# Mutating a nanobody against an ArsR family transcriptional regulator

The target was an ArsR family transcriptional regulator from Bacillales.

Target sequence: MDSSAPKHDVFQAIADPTRRKLLQLLADQELPVTVISGHFPMSRTAVSKHLRILAEAGLVKDRKIGREVRYRLDPDPLLELKRWLAYYDRYWDNKLSMLQHYVESSGDSGRSEGNVGMQEQSDSSEE

Starting nanobody, numbered sequentially and not by an antibody scheme: DVQLVESGGGLVQPGGSLRLSCAASESIAKIFVMAWYRQGPGEQRELVAVIWSFGDNDYADSVKGRFTISRDNAKNMVYLLMSNLRPEDTAVYYCNRIGTGPWGQGTQVTVSS

Structure prediction before any mutation:
């Protein structure tokens, strides 16, 4: 059953390059295991093991249609990764702050003035 | 539906090179995975190379070091550069975004002296 401490977390599930490739393959369609495994130079058993790990993290869902098992991407757990990265966005805000400082200290040096309204961005870092 | 047209095949001598092209009818910038496959006479279609949006490209063991897959999203093209060709590379080559869609006509590559 779903819990606050699942067996495989999203970070662990995507750490493996093969599993990141599996997510790319499933990004825009649901596929049977036979088709999925055909895109990897490894055994179907090895691919199925990776798919199981992704399923335990909630990143893929399976369903049986006749004799086929098909997988699809469920992007909801990726929101945790998005929130985690957003916490660190402040490290990249320095580019905007340095640009604003340059514009304010230098006056008009040919740079766009479209950033003038960003002086109040202390409010925009609120999430 | 995205239409894929393979071209660039031909007759070459062992050790020669060819560059196959796969032209898409629509933008491929949002297609995460493209692949080349080949099918020899009386054989099953086999994976040759896969190009991913993220991560290293993958190659069948039989072609590693000799073939290079690449893509040009601006031109809607996927390429397969084949070097040091061998008679066992003789096949019809196909490109496909995902193995669930219809296959194109492919492009014949024949390696013989």
């Amino acid at each position: 059953m779903d819990s606050s401490a699942p067996k495989h977390d999203v970070f662990q599930a995507i750490a493996d390059p093969t599993r990141r490739k599996l997510l790319q393959l499933l990004a825009d369609q649901e596929l049977p295991v036979t088709v999925i495994s055909g895109h990897f130079p490894m055994s179907r058993t090895a691919v199925s093991k990776h798919l199981r790990i992704l399923a335990e993290a909630g990143l893929v869902k399976d369903r049986k249609i006749g004799r086929e098992v098909r997988y699809r991407l469920d992007p909801d757990p990726l929101l945790e990764l998005k929130r985690w990265l957003a916490y660190y966005d402040r490290y990249w805000d320095n580019k905007l702050s340095m640009l604003q400082h340059y514009v304010e200290s230098s006056g008009d040096s040919g740079r766009s003035e479209g950033n003038v309204g960003m002086q109040e961005q202390s409010d925009s870092s609120e999430e | 539906d995205v239409q894929l047209v393979e071209s660039g095949g031909g007759l070459v001598q062992p050790g020669g090179s060819l560059r196959l092209s796969c032209a898409a009818s629509e933008s491929i910038a949002k297609i995460f995975v493209m692949a080349w496959y080949r099918q020899g006479p009386g054989e099953q279609r086999e994976l040759v190379a896969v190009i991913w949006s993220f991560g290293d490209n993958d190659y069948a063991d039989s072609v590693k070091g000799r073939f290079t897959i690449s893509r040009d999203n601006a031109k809607n093209m996927v390429y397969l550069l084949m070097s040091n060709l061998r008679p066992e590379d003789t096949a019809v080559y196909y490109c496909n975004r995902i193995g669930t869609g219809p296959w194109g006509q492919g492009t014949q590559v024949t390696v013989s002296s």

All structures and binding effects described here were predicted by computation, and none was measured at the bench.

1. The first variant made V33E and I98M in the starting design, which served as the reference. In CDR1, Val33 had packed against the target's Gln24 and Leu25, and in CDR3, Ile98 against its Gln29 and Leu31. Relative to the reference, the pair weakened the predicted association. Met98 reached target Leu25 and His39, but Glu33 only grazed the surface, and the binder's Phe32 and Thr100 lost some packing. A carboxylate probably sat poorly beside a leucine, although the methionine may have shared the blame.

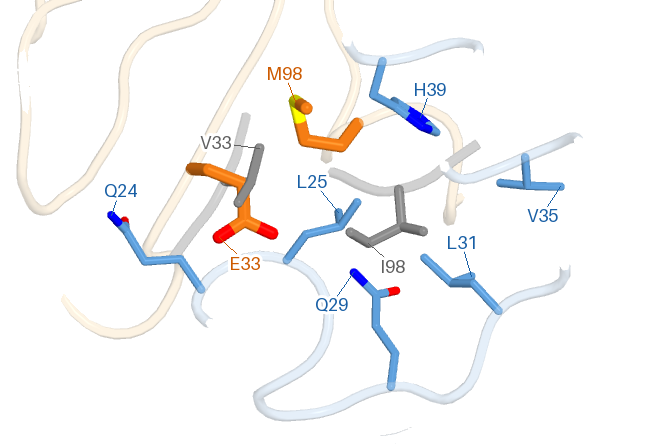
V33E and I98M near target Gln24, Leu25, Gln29, Leu31 and His39, with old side chains in gray, new ones in orange and target residues in blue. Throughout, dashed lines are the polar contacts of just the one model drawn; some don't hold up in repeat predictions, and the text doesn't count them.

2. Y59F changed a CDR2 residue with no lasting target contact, and R97W replaced a CDR3 arginine that formed a salt bridge with target Asp28. As a result of these mutations, predicted affinity decreased. Neither new ring engaged the target. Since position 59 made no contact either way, the lost charge pair was the likelier cause.

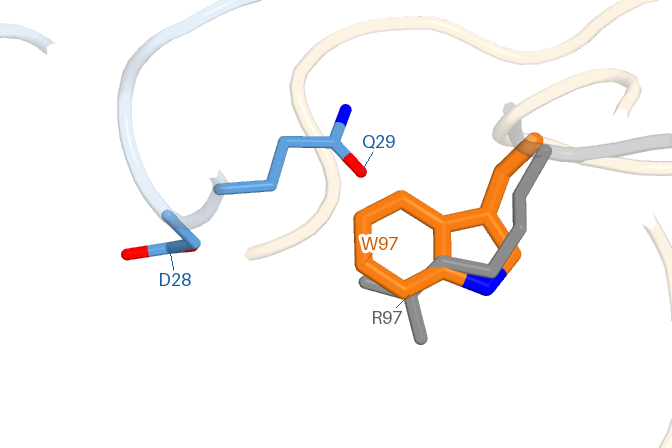
R97W beside target Asp28 and Gln29.

3. F32L, F54A, D58A and G99Q came together. On the target, Phe32 had touched Gln24 and Ala27, Phe54 had met Gln24 through packing and a backbone hydrogen bond, Asp58 had paired with Lys21 and leaned on Pro41, and Gly99 had brushed His39. The modeling suggested much looser binding than in the reference. The nanobody could not be placed reliably, so there were no new contacts to read. Removing aromatic surface and a salt bridge at once may have been too much.

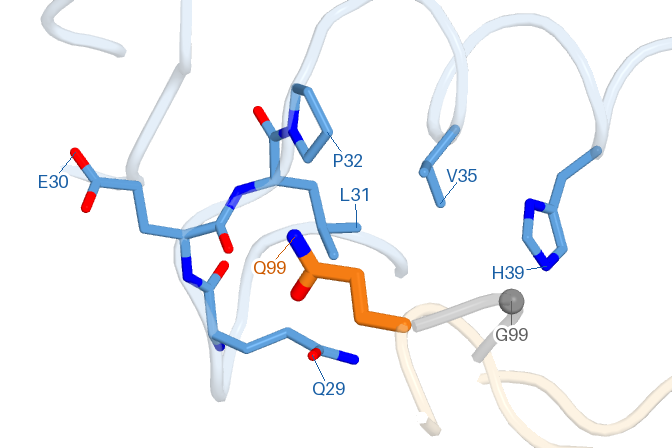
G99Q laid onto the reference pose, near target Gln29, Leu31, Val35 and His39.

4. W52Y and F54H exchanged the aromatic rings at two CDR2 positions. Trp52 had rested against the target's Lys21, Gln24 and Phe40, and Phe54 against its Gln24. Compared with the reference, the predicted association was greatly weakened. No dependable binding orientation emerged, which left it unclear whether the smaller ring at 52, the more polar ring at 54 or their combination was responsible.

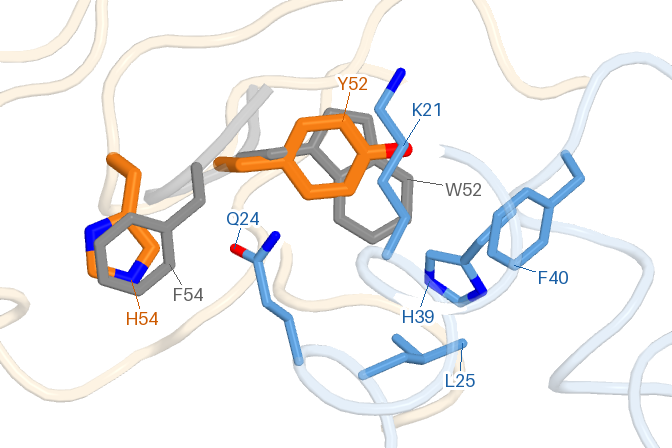
W52Y and F54H superimposed on the reference pose, with target Lys21, Gln24, Leu25, His39 and Phe40.

5. The next variant carried S53F, F54L, D58N and R97K. Ser53 and Phe54 had made backbone hydrogen bonds to target Gln24, while Asp58 and Arg97 had formed salt bridges with target Lys21 and Asp28, respectively. With these mutations, computed affinity fell. The backbone bonds survived, but Asn58 offered Lys21 only a hydrogen bond, and Lys97 merely skimmed target Gln29. Losing the salt bridges was a plausible cause, and a positive charge alone was apparently not enough to stand in for arginine.

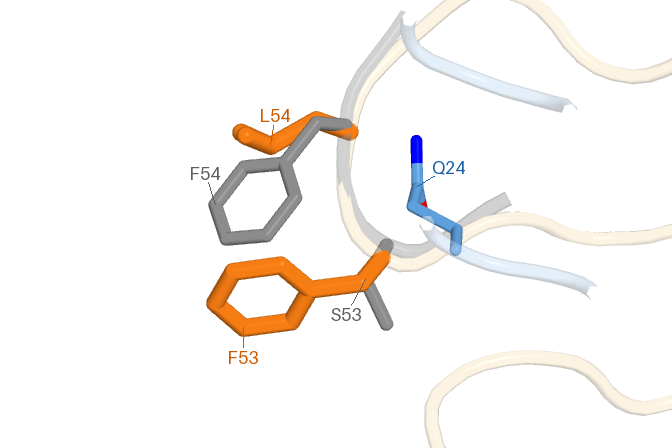
S53F and F54L around target Gln24.

6. G55E and T100L enlarged two residues: Gly55, which had scarcely met target Lys21, and Thr100, which had packed against target Val35. The modeled complex suggested essentially unchanged binding, and the reference stayed. Glu55 lay along the target's Arg20 and Lys21, forming a salt bridge with the arginine, and Leu100 covered its Leu31 and Val35. The added contacts brought no clear gain, perhaps because desolvating and ordering the longer side chains cost about as much as they returned.

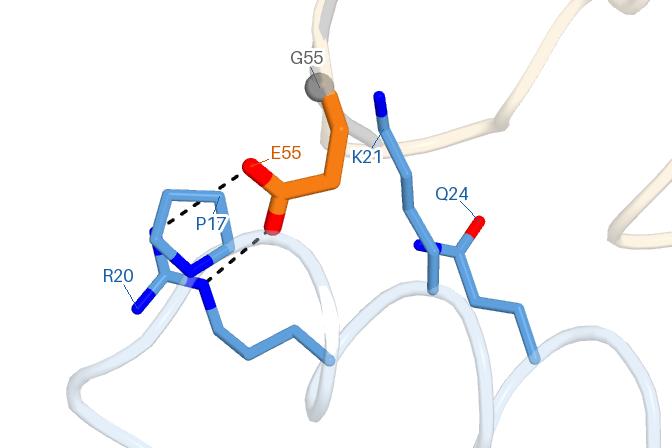
G55E with target Pro17, Arg20, Lys21 and Gln24.

7. Y59E put a charge at a position with no stable target contact, and G99P replaced the glycine that lightly touched target His39. Relative to the reference, these mutations weakened the modeled association. Pro99 packed against target Val35 and His39. In CDR2, Ser53 gained a hydrogen bond to target Gln24 and Asp56 a salt bridge to target Lys21, but Phe54 and Asp56 lost their backbone bonds. This mixed exchange did not explain the result, although proline may have constrained CDR3 unfavorably.

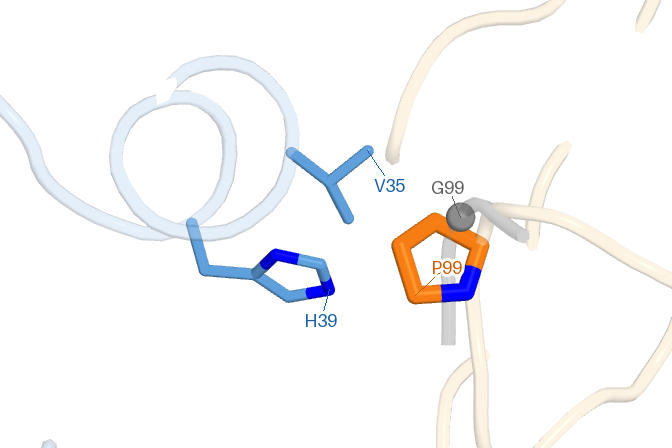
G99P next to target Val35 and His39.

8. F32Y added a hydroxyl to the ring lying on target Gln24 and Ala27, and R97A truncated the partner of target Asp28. Predicted affinity dropped as a result. Tyr32 kept only the Ala27 contact, Ala97 made none, and the framework's Tyr37 lost its hydrogen bond to target His39. As in variant 2, the missing salt bridge was a reasonable suspect, though again it was not tested alone.

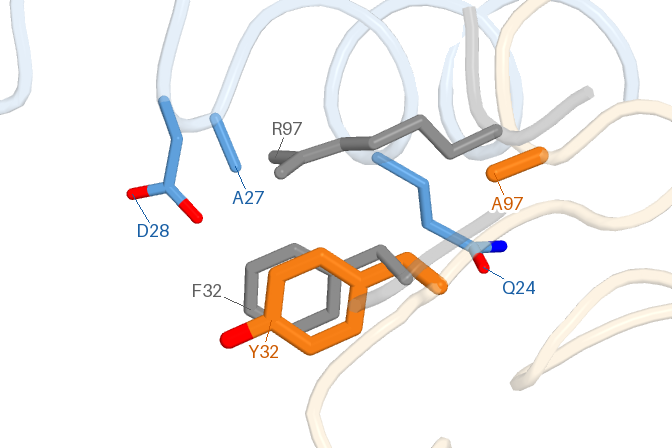
F32Y and R97A with target Gln24, Ala27 and Asp28.

9. W52Q, F54W, Y59F and T100Q were combined. Trp52 had contacted the target's Lys21, Gln24 and Phe40, Phe54 its Gln24 and Thr100 its Val35, while Tyr59 had no regular partner. The model pointed to far looser binding than in the reference. It gave no trustworthy arrangement of the complex. A flexible amide at 52 could plausibly have failed to replace a broad aromatic face, but the other mutations could not be excluded.

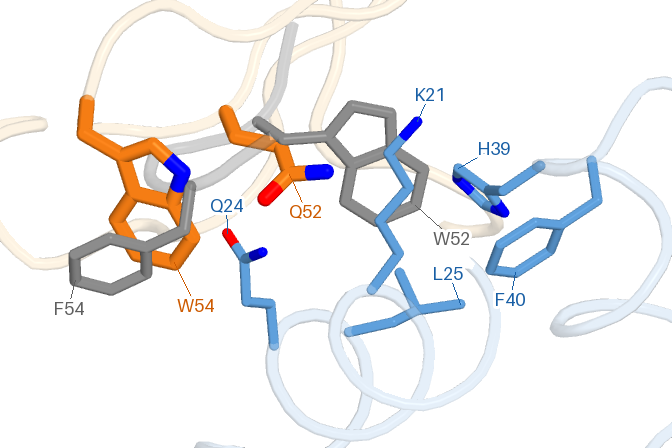
W52Q and F54W laid onto the reference pose, facing target Lys21, Gln24, Leu25, His39 and Phe40.

10. S53L and T100I replaced small hydroxyl residues with aliphatic ones. Ser53 had made a backbone hydrogen bond to target Gln24, and Thr100 had sat against target Val35. Against the reference, the predicted association weakened. Leu53 kept its backbone bond, but neighboring Phe54 lost its own, and Ile100 left Val35 for glancing contact with target Gln29 and Leu31. A new salt bridge from binder Asp56 to target Lys21 apparently did not offset these losses.

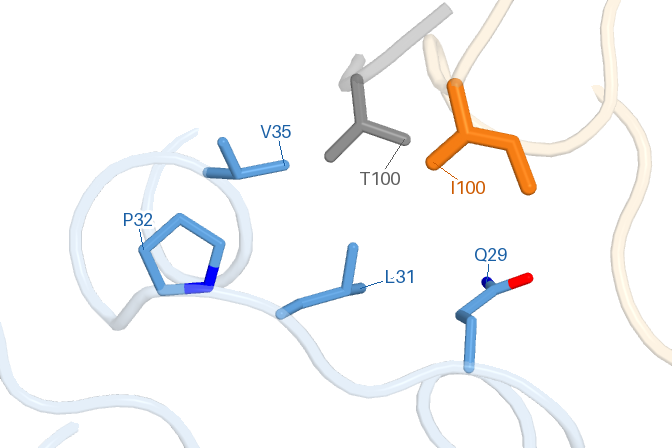
T100I near target Gln29, Leu31, Pro32 and Val35.

11. D56W and D58E altered the aspartates facing target Lys21, which Asp56 had held by a backbone hydrogen bond and Asp58 by a salt bridge. As a result, predicted affinity decreased sharply. The complex was too uncertain for its contacts to be interpreted. A bulky indole may have crowded the lysine, or the extra methylene of glutamate may have misplaced the charge.

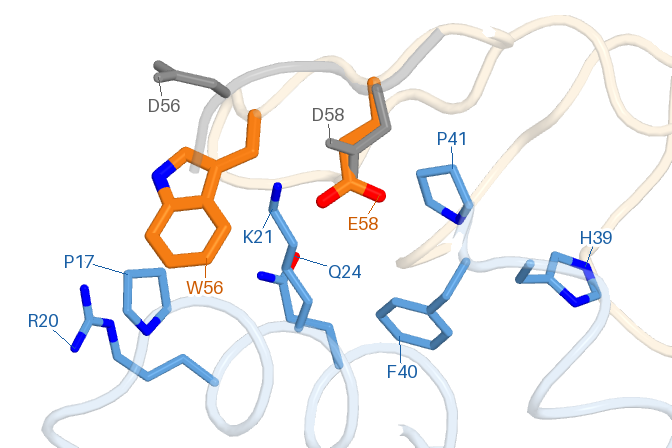
D56W and D58E superimposed on the reference pose, near target Arg20, Lys21, Phe40 and Pro41.

12. W52E replaced the indole lying on target Lys21, Gln24 and Phe40, and G99S added a side chain at the edge of target His39. The modeling suggested that binding loosened greatly versus the reference. No convincing placement was found. Although glutamate might seem a natural partner for Lys21, this spot probably needed a ring to cover the lysine's aliphatic stem and the nonpolar surface nearby. The serine's part remained unknown.

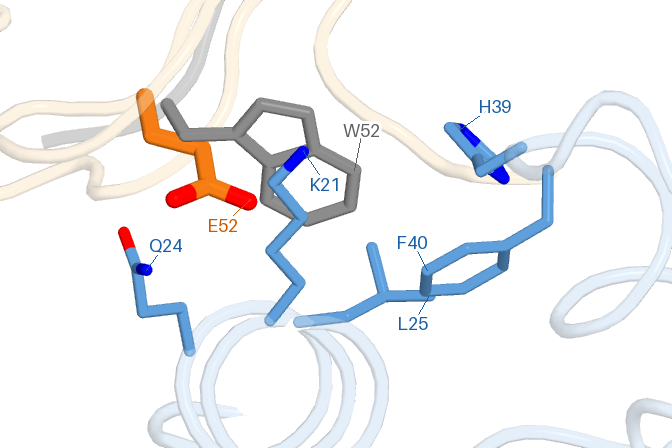
W52E laid onto the reference pose, among target Lys21, Gln24, Leu25, His39 and Phe40.

13. S53P and I98V changed the serine whose backbone bond went to target Gln24 and the isoleucine that lay on target Gln29 and Leu31. Relative to the reference, they strengthened the predicted association, and this variant became the new reference. The nanobody shifted, with Pro53 packing against Gln24, and Val98 settling on target Leu25 and His39 while making a backbone hydrogen bond to Gln29. Binder Trp52 traded Gln24 for Leu25, and binder Phe32 left its former partners. Proline may have stiffened CDR2 while the smaller valine let CDR3 seat better, but their contributions could not be separated.

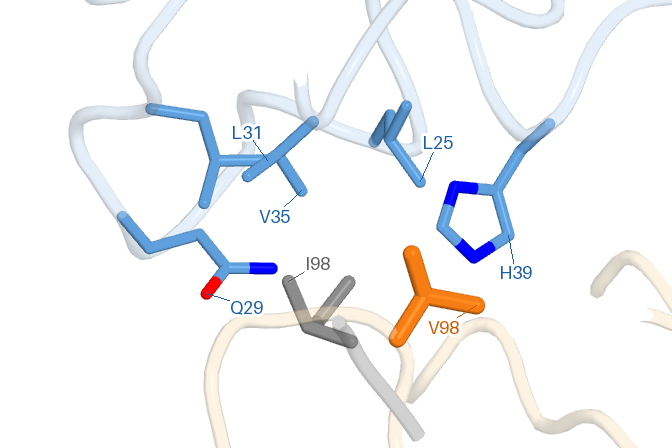
I98V with target Leu25, Gln29, Leu31, Val35 and His39.

14. On this background, F54N removed a ring that packed against target Gln24 alongside a backbone hydrogen bond, and T100Y enlarged a residue that now only grazed target Val35. With these mutations, computed affinity decreased. Asn54 hardly reached Gln24, and Tyr100 found no partner. The nanobody moved, losing the backbone bond from Asp56 to target Lys21 and the salt bridge from Arg97 to target Asp28. Nonpolar bulk at 54 may have helped hold the earlier orientation.

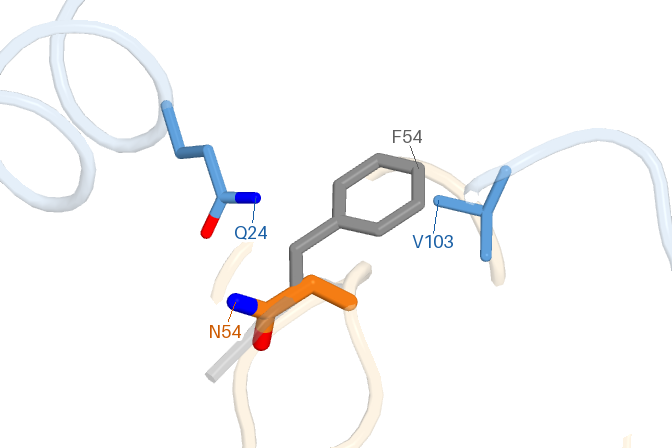
F54N with target Gln24 and Val103.

15. R97N replaced the arginine paired with target Asp28, and V98I restored isoleucine where valine engaged target Leu25, Gln29 and His39. The modeled complex suggested looser binding than in the reference. The pose changed, leaving Asn97 faintly touching Gln29 and Ile98 skimming the surface without packing firmly. CDR3 seemed to have lost both its charge pair and its close fit.

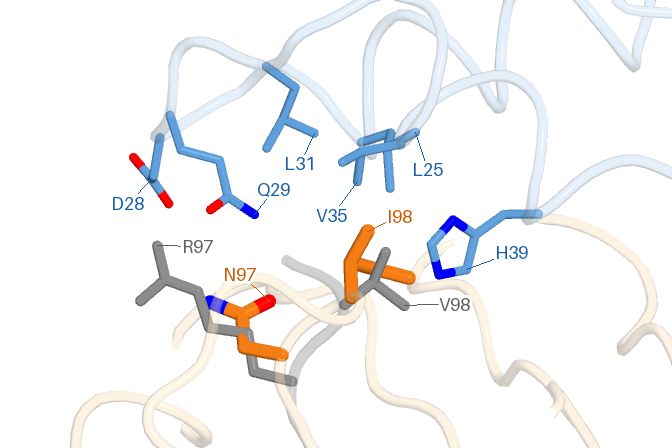
R97N and V98I facing target Leu25, Asp28, Gln29, Leu31 and His39.

16. V33W and P53N replaced residues that both packed against target Gln24, with Val33 also touching target Leu25. Compared with the reference, the predicted association was weaker. Trp33 packed against target Leu25 and His39 and hydrogen-bonded to the Leu25 backbone, while Asn53 made a backbone bond to Gln24. However, the nanobody shifted, and its Val98 lost hold of Leu25, Gln29 and His39. The indole probably gained its contacts by displacing CDR3 from the same patch.

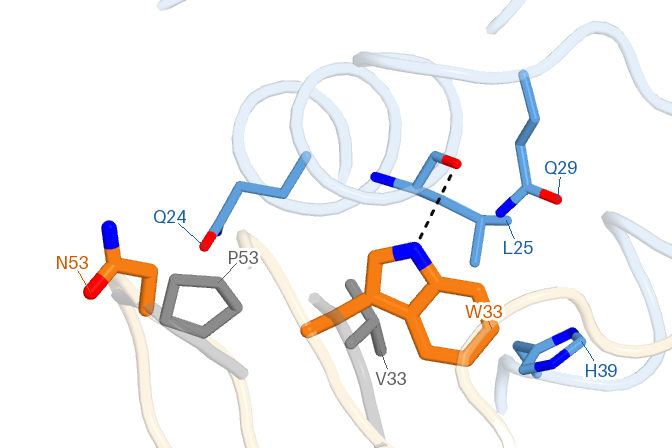
V33W and P53N beside target Gln24, Leu25, Gln29 and His39.

17. D56G and R97G removed the side chains of Asp56, which had a backbone bond to target Lys21, and Arg97, the partner of target Asp28. Predicted affinity fell steeply as a result. Gly56 kept the backbone bond, but Gly97 made no lasting contact. In the altered pose, binder Val98 lost its backbone bond to target Gln29, and the framework contacts rearranged. The missing salt bridge was probably compounded by the flexibility that glycine brought to each loop.

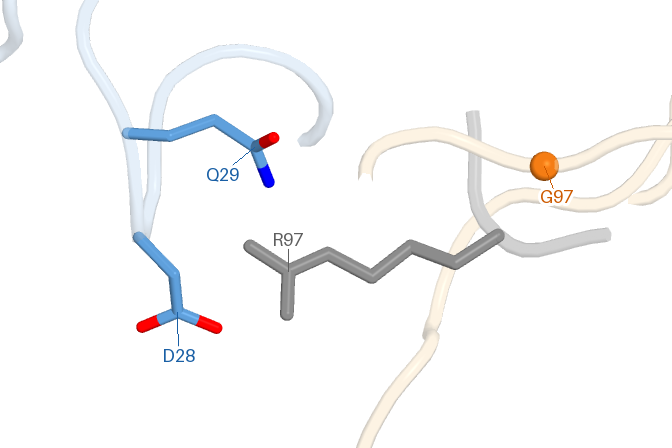
R97G opposite target Asp28 and Gln29.

18. I31R and F32S changed adjacent CDR1 residues. Ile31 had no persistent target contact, and Phe32, in the current reference, lay against target Asp28. The modeled complex suggested tighter binding, and both mutations were carried into a new reference. With another shift in pose, Ser32 hydrogen-bonded to Asp28, and binder Arg97 added packing against target Gln29. A hydroxyl likely suited the carboxylate better than a phenyl ring had. Arg31 did not engage the target, though an indirect effect remained possible.

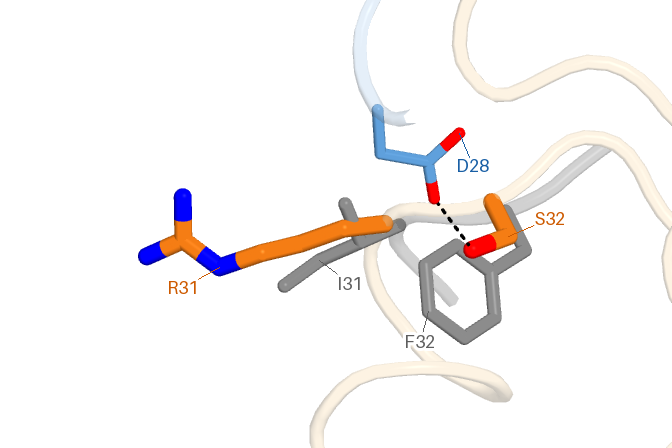
I31R and F32S near target Asp28.

19. V50T, W52Y, F54L and N57D all fell in CDR2. Val50 had brushed the target's His39, Trp52 had packed against its Lys21, Leu25 and Phe40, and Phe54 had held its Gln24, while Asn57 had no steady partner. Relative to the reference, the set strengthened the predicted association and was kept. Thr50 packed against His39, and Tyr52 hydrogen-bonded to that histidine while lying on Lys21 and Gln24. Leu54 preserved the contacts with Gln24, and Asp57 remained unengaged. Binder Tyr37 gave up its bond to His39, and binder Asp56 exchanged its backbone bond to Lys21 for packing. The new arrangement around His39 may have supplied the gain, but no mutation was isolated. W52Y had also appeared in variant 4 and F54L in variant 5, so those poor outcomes had not ruled out either residue in a different setting.

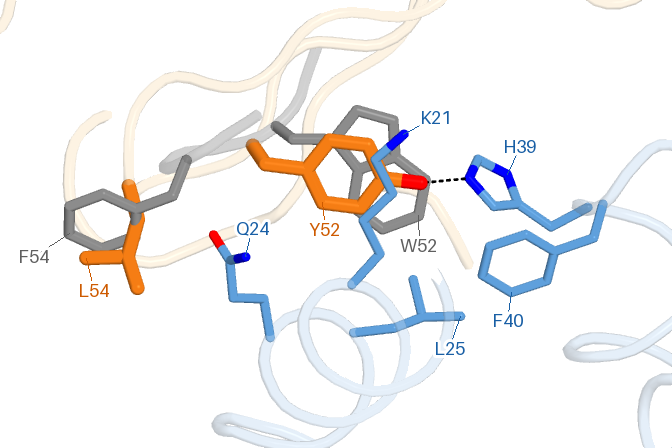
W52Y and F54L with target Lys21, Gln24, Leu25, His39 and Phe40.

Variant 19 was the best design overall, with a confidently modeled interface and predicted binding far better than that of the starting nanobody. It carried I31R, F32S, V50T, W52Y, S53P, F54L, N57D and I98V.

Final sequence: DVQLVESGGGLVQPGGSLRLSCAASESIAKRSVMAWYRQGPGEQRELVATIYPLGDDDYADSVKGRFTISRDNAKNMVYLLMSNLRPEDTAVYYCNRVGTGPWGQGTQVTVSS

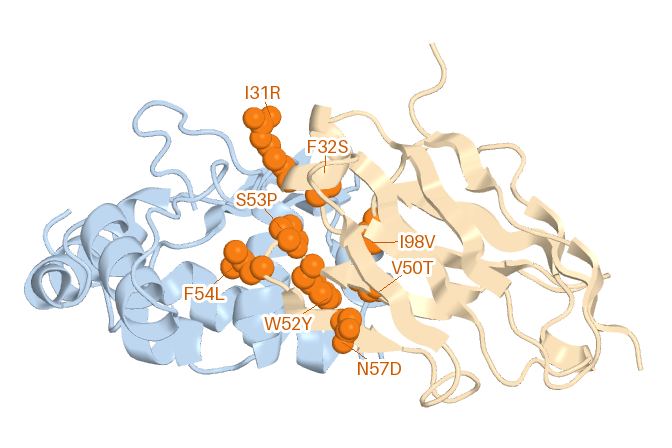
The whole final complex, with the target in pale blue, the binder in pale orange and the side chains that differ from the start as orange spheres.

The predictions favored a binder that covered the target's helical residues Gln24, Leu25 and His39 with closely fitting side chains and flanked them with salt bridges. On the binder, that meant compact valines at 33 and 98 against Leu25, with proline at 53 and a nonpolar leucine or phenylalanine at 54 against Gln24. Position 52 was best kept aromatic, and in the final setting tyrosine there joined Thr50 in engaging His39. The flanking pairs were binder Asp58 with target Lys21 and binder Arg97 with target Asp28, the latter supported by a small hydrogen-bond donor, serine, at binder position 32.

The predictions disfavored every variant that replaced the binder's Arg97 or Asp58, even with a residue of the same charge. They also went against variants with a nonaromatic residue at 52, glutamate or tryptophan at 33, or a substitute for Gly99, and larger side chains at 100 brought no evident benefit. Because mutations always came in groups, these preferences remained inferences. On the whole, the models favored preserving the salt bridges and the close central fit over adding bulk for extra contacts.